Client: The target is a CRAL-TRIO domain-containing protein from a Marinimicrobia bacterium, or possibly one domain of it.

Target sequence: MFAEFNIDNFPIVIVTFSESIHYEEEFNQFLVYWLTLYNNKDDFSFIFDTRNMKNIPFKYAIKMTLFIKSLRKQPYHYLQKSLILVNDNTIKRLLDFVFTLQSPVAPVYLWLTEEDNKDILIETINQVTRVNLYENMIYIKPNSSLIPFL

Starting minibinder: SDDYKDENGELDPERFMAAFKKFFGPEAPDFSKVFKAAGTDNAPDAAIAALKDFPEKVELNEDGQIFLVKMAKALKVYLIRKAAQ

How does this design sit?

Consultant: All structures and outcomes here are computed, not measured, and may be mistaken. The binder uses its third and fourth helices. Its L51, P55, L60, Q65, L68, V69 and A72 cover a hydrophobic patch formed by the target's F58, I62, F97 and L101. Around this, binder D45, E62 and K73 form salt bridges with target K69, R93 and D96, respectively. Binder P44, K76, L79, I80 and A83 meet the target's C-terminal tail, I147 to L150.

Client: Taking that as the parent, what do D45Q, P55Q and V69L do together?

Consultant: They are predicted to diminish binding sharply, and the model cannot place the mutant reliably. Q45 lacks the charge that pairs with target K69, Q55 brings a polar group beside F58 and I62, and L69 needs more room against D96 and F97. Any of these could be responsible.

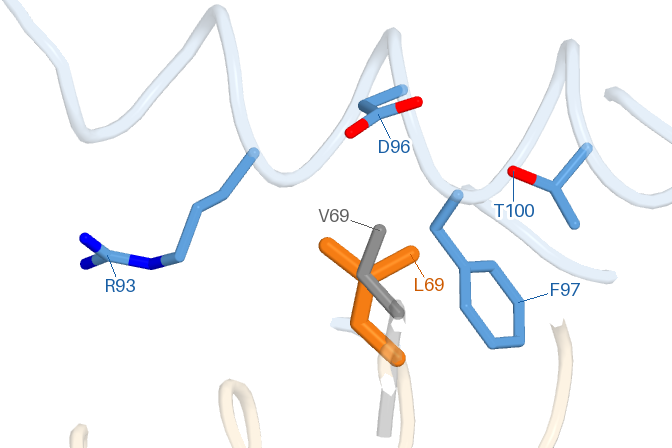
V69L near target R93, D96, F97 and T100, with the old side chain gray, the new one orange and target residues blue. These views use one predicted model apiece and draw its polar contacts as dashes; the description keeps to bonds found in a majority of the models.

Client: What about I48V, E56P and Q65T?

Consultant: This mutant falls far behind in the prediction, with no dependable pose. In the parent, these residues rest on target T65, K59 and F58, respectively. Proline and threonine both suit helices poorly and valine shortens a packing side chain, but their effects cannot be separated.

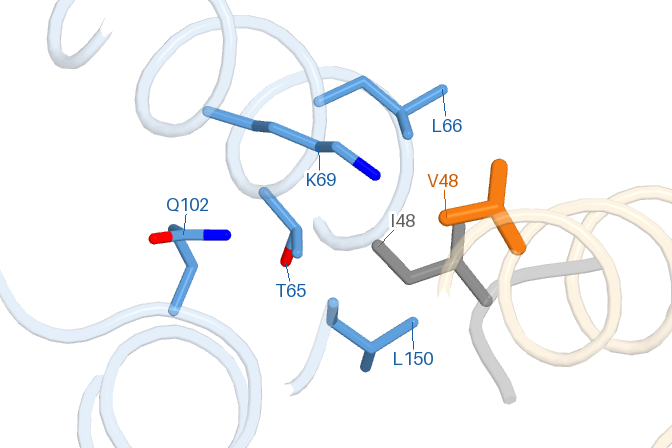
I48V near target T65, L66 and K69.

Client: And L51V alone?

Consultant: It is predicted to bind much worse. Binder L51 lies against target F97 and L101, whereas V51 loses F97 and only grazes I62 and L101. Valine is hydrophobic too, but apparently too short to fill this space.

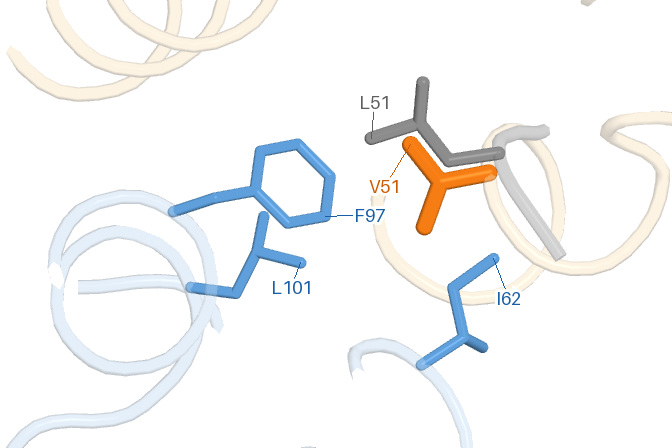
L51V with target I62, F97 and L101.

Client: How does K73T fare?

Consultant: It underperforms badly in silico. Binder K73 forms a salt bridge with target D96, and the short, neutral threonine cannot replace it. No trustworthy pose emerges, which suggests that this charge pair helps position the fourth helix.

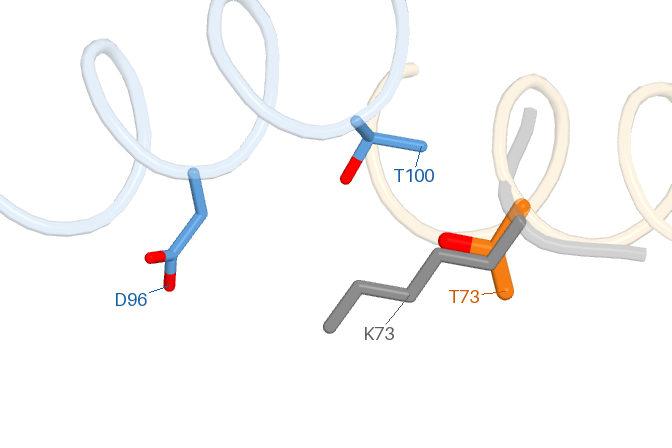
K73T with target D96 and T100.

Client: Suppose we combine E62Y, Q65K and I80V.

Consultant: That mutant is far less likely to bind, by the model, and its placement is uncertain. Y62 gives up the charge pairing with target R93, K65 adds a positive charge where glutamine rests on F58, and V80 shortens the side chain that meets I147. All are plausible costs, though none is isolated.

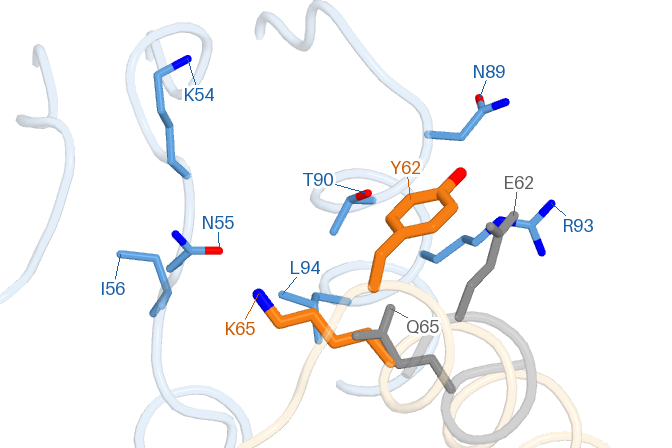
Q65K and E62Y near target I56, T90, R93 and L94.

Client: What happens with P55G?

Consultant: It is predicted to boost binding greatly, and becomes the parent. Binder P55 presses on target F58, K59 and I62, while glycine only brushes F58 and K59. Elsewhere, binder A47 picks up F149, I48 gains P148 and K52 gains I62, although P44 leaves F149, E56 leaves K59 and Q65 leaves F58. Proline is rigid and lacks the backbone hydrogen that helices use for bonding, so removing it may let this helix settle differently.

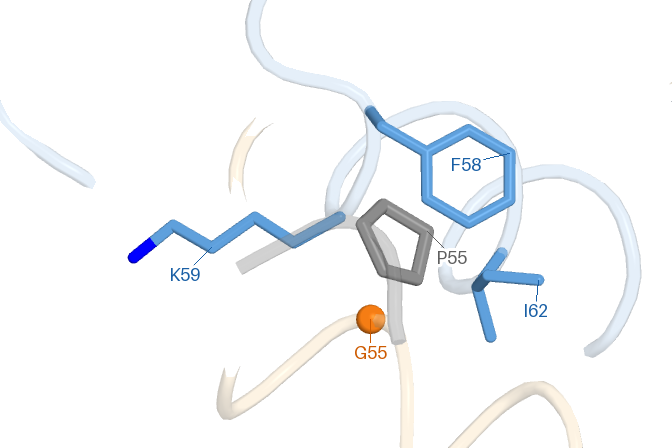
P55G with target F58, K59 and I62.

Client: On that parent, what does D41E do?

Consultant: It comes out behind in the prediction. Binder D41, in a loop, skims target I147, and the longer glutamate finds no lasting partner. Binder P44, A47 and I48 lose contacts with P148 or F149, while I80 gains L146 and K76 hydrogen-bonds to the T100 backbone. Looser packing on the tail may explain the result, but the link is indirect.

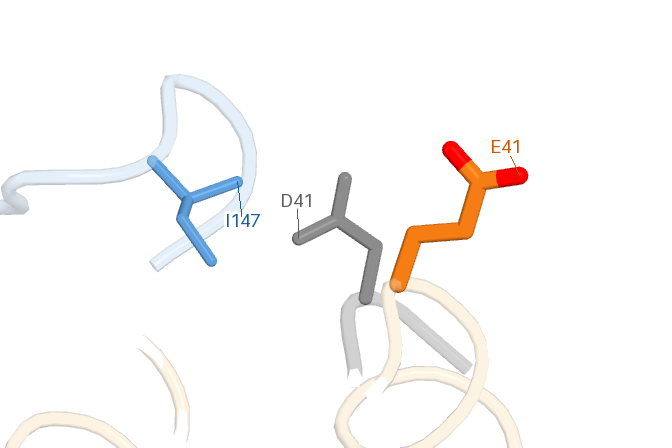
D41E beside target I147.

Client: And P44D?

Consultant: The mutant is predicted to bind far worse. Binder P44 sits on target I147 and P148; aspartate instead touches F149 and forms a salt bridge with K69. Binder I48 also loses P148, and L75 and K76 lose F149. In this parent, the new charge pair seems not to repay the lost hydrophobic packing.

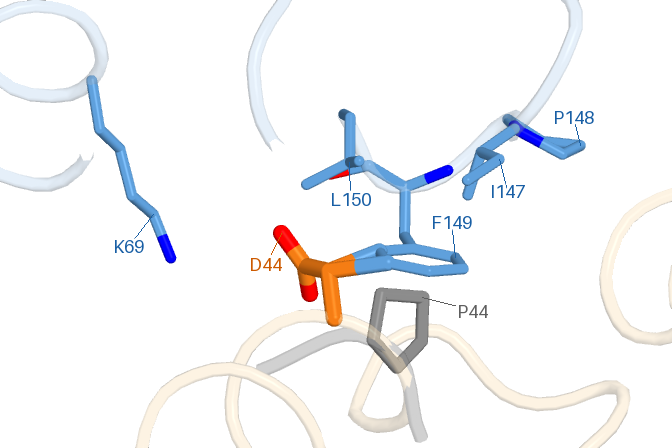
P44D with target K69 and I147 to L150.

Client: What if P44D comes with G55L and I80L?

Consultant: The combination underperforms heavily in silico, without a credible pose. It replaces the binder proline lying on target I147 and P148, adds bulk near F58 and K59, and reshapes the side chain meeting L150. P44D alone is already unfavorable, so this says little about either leucine.

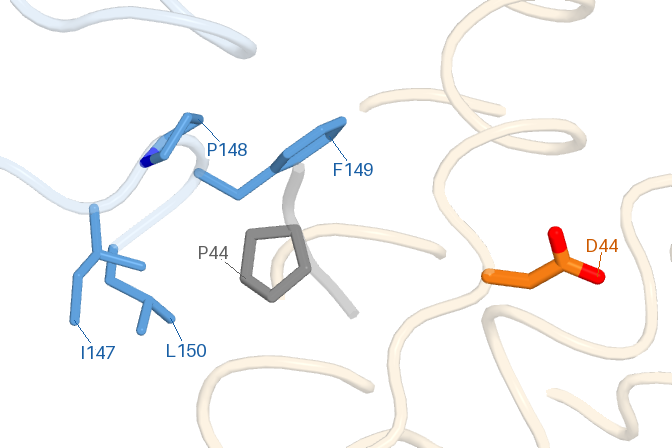
P44D laid onto the parent's pose, with target I147 to L150.

Client: How about I48V by itself?

Consultant: It is predicted to diminish binding substantially. In this parent, binder I48 spans target L66, L101, P148 and F149, but valine keeps only L66. New contacts by binder P44, K76 and A83 evidently do not compensate. Isoleucine's extra carbon appears to matter for reaching across this site.

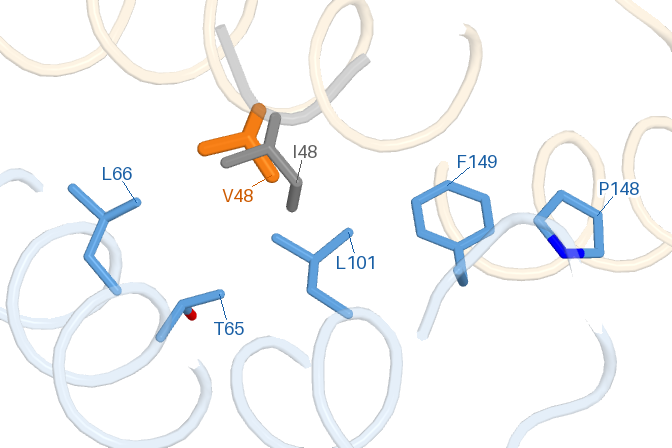
I48V with target L66, L101, P148 and F149.

Client: What do F54L, L68M and K76V give?

Consultant: A mutant much less likely to bind, by the model, with no settled pose. In the parent, binder F54 and L68 both contact target F58, L68 also meets F97, and K76 lies along T100 and F149. Losing an aromatic ring, loosening a branched side chain or shortening the lysine could each disturb that packing.

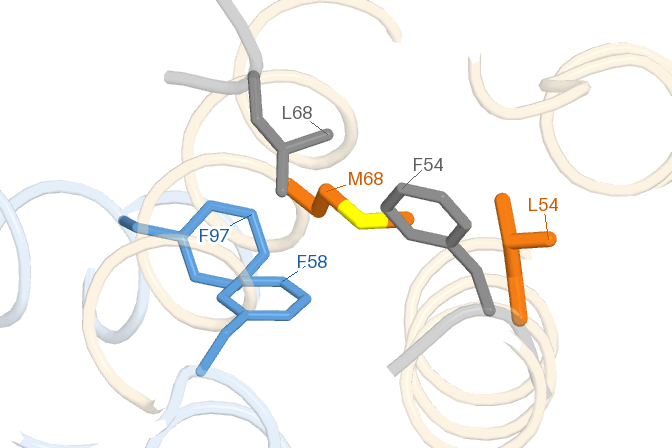
L68M and F54L laid onto the parent's pose, with target F58 and F97.

Client: And A47V?

Consultant: It is predicted to bind worse. Valine contacts target F149 as alanine does, but its neighbors shift. Binder P44 trades I147 for F149, I48 loses P148 and L75 loses F149, while K76 gains a hydrogen bond to the T100 backbone. The added bulk may nudge the tail out of place.

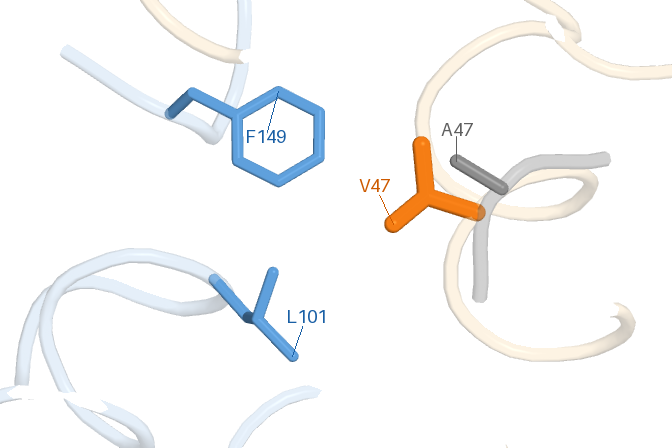
A47V with target L101 and F149.

Client: What about I48W, L60V and L68V?

Consultant: They come out well behind in the prediction. Binder W48 keeps target L66 and L101 and adds T65, K69 and Q102, but loses P148 and F149. V60 still meets F58, whereas V68 retains only F97. Other contacts shift in both directions. The large ring may fit poorly or the valines may leave gaps; this mutant cannot distinguish the two.

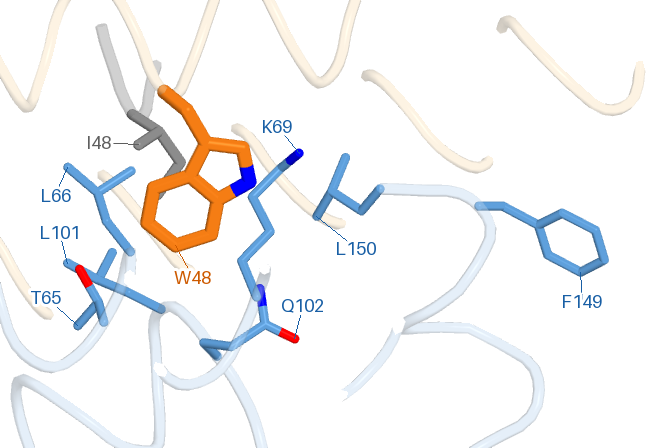
I48W with target T65, L66, K69, L101 and Q102.

Client: How do V69W, K73H and L79V fare?

Consultant: They are predicted to diminish binding severely, leaving the pose unresolved. Tryptophan may crowd target F97, mostly neutral histidine is a weak substitute opposite D96, and valine has less reach toward F149. The result agrees with K73T, though it cannot be pinned on one substitution.

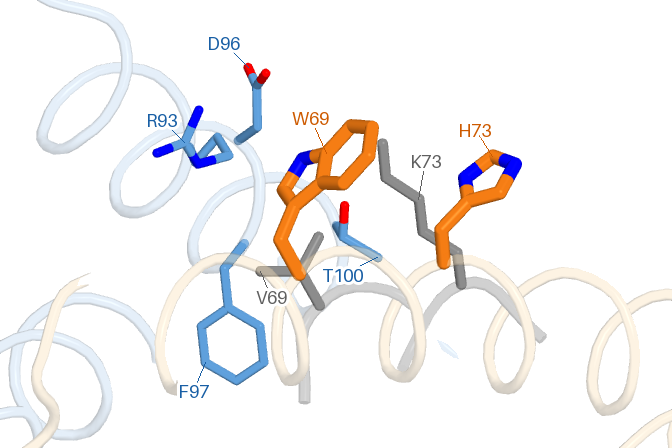
V69W and K73H with target R93, D96, F97 and T100.

Client: What does E62D do?

Consultant: It comes out about level in the prediction, so the parent keeps E62. Both side chains lie against target R93 and form a salt bridge with it. The long, flexible arginine can probably accommodate the shorter acid.

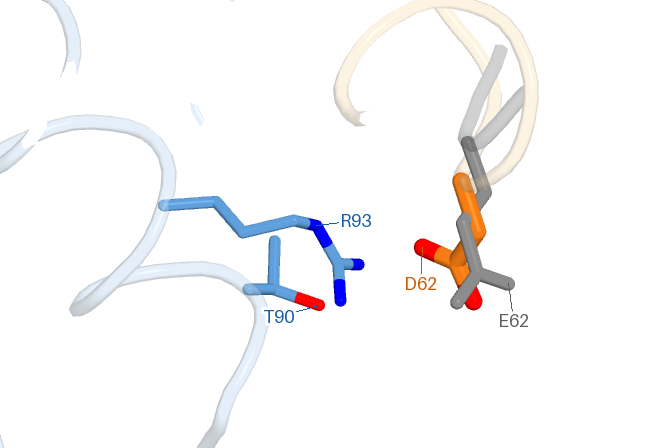
E62D with target T90 and R93.

Client: And P44D, K52S and G55L together?

Consultant: This mutant outperforms the parent in silico, and all three substitutions are kept. Binder L55 packs against target F58, K59, I62 and F97, where glycine offers almost nothing. D44 exchanges I147 and P148 for a salt bridge with K69. S52 only grazes I62, giving up lysine's packing on I62 and L66. Binder I48, Q65 and K73 gain T65, F58 and T100, respectively, while A47 and I48 lose the tail and F54 loses F58.

Leucine may fill the hydrophobic patch, with serine making room. Yet P44D and G55L are predicted to fare very badly when joined by I80L instead of K52S, so context seems to matter and the credit belongs to the combination.

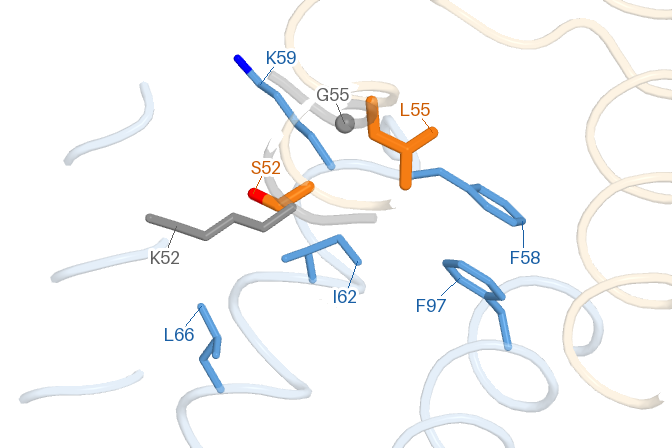
G55L and K52S with target F58, K59, I62, L66 and F97.

Client: Which design is best overall?

Consultant: The one carrying P44D, K52S and P55L relative to the start. It is predicted to bind far better than the starting design, with a confidently modelled interface.

Final sequence: SDDYKDENGELDPERFMAAFKKFFGPEAPDFSKVFKAAGTDNADDAAIAALSDFLEKVELNEDGQIFLVKMAKALKVYLIRKAAQ

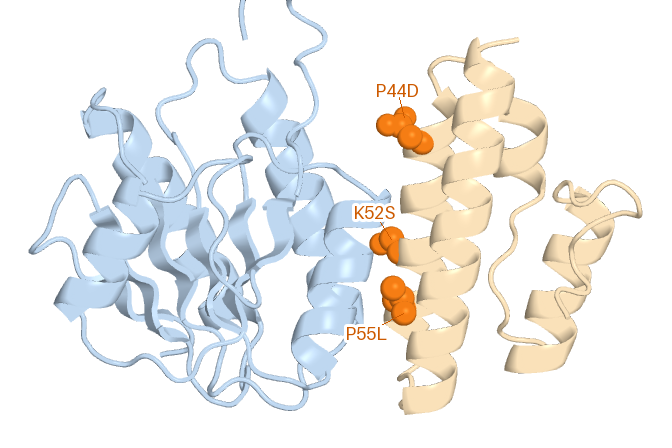
The final complex, with the target pale blue, the binder pale orange and side chains that differ from the start as orange spheres.

Client: So what does this target want from a binder?

Consultant: The predictions favor hydrophobic side chains fitted closely to its F58, I62, F97 and L101. Binder L51, L55, L60, L68, V69 and A72 cover that patch, with I48 against T65 and L66. The clearest evidence is for leucine at 51 and isoleucine at 48, where valine seems too short. At 55, they favor glycine over proline, and leucine when it accompanies D44 and S52.

Around the patch, they favor complementary charges: binder K73 opposite target D96, either acid at 62 opposite R93, and D45 opposite K69, joined by D44 in the final combination. Binder Q65 and K76 add hydrogen bonds to R93 and the T100 backbone.

They argue against shortening the core side chains, removing the charge at 73, enlarging A47 or D41, and introducing D44 alone. An extra salt bridge or hydrogen bond does not ensure better predicted binding when hydrophobic packing is lost along the way.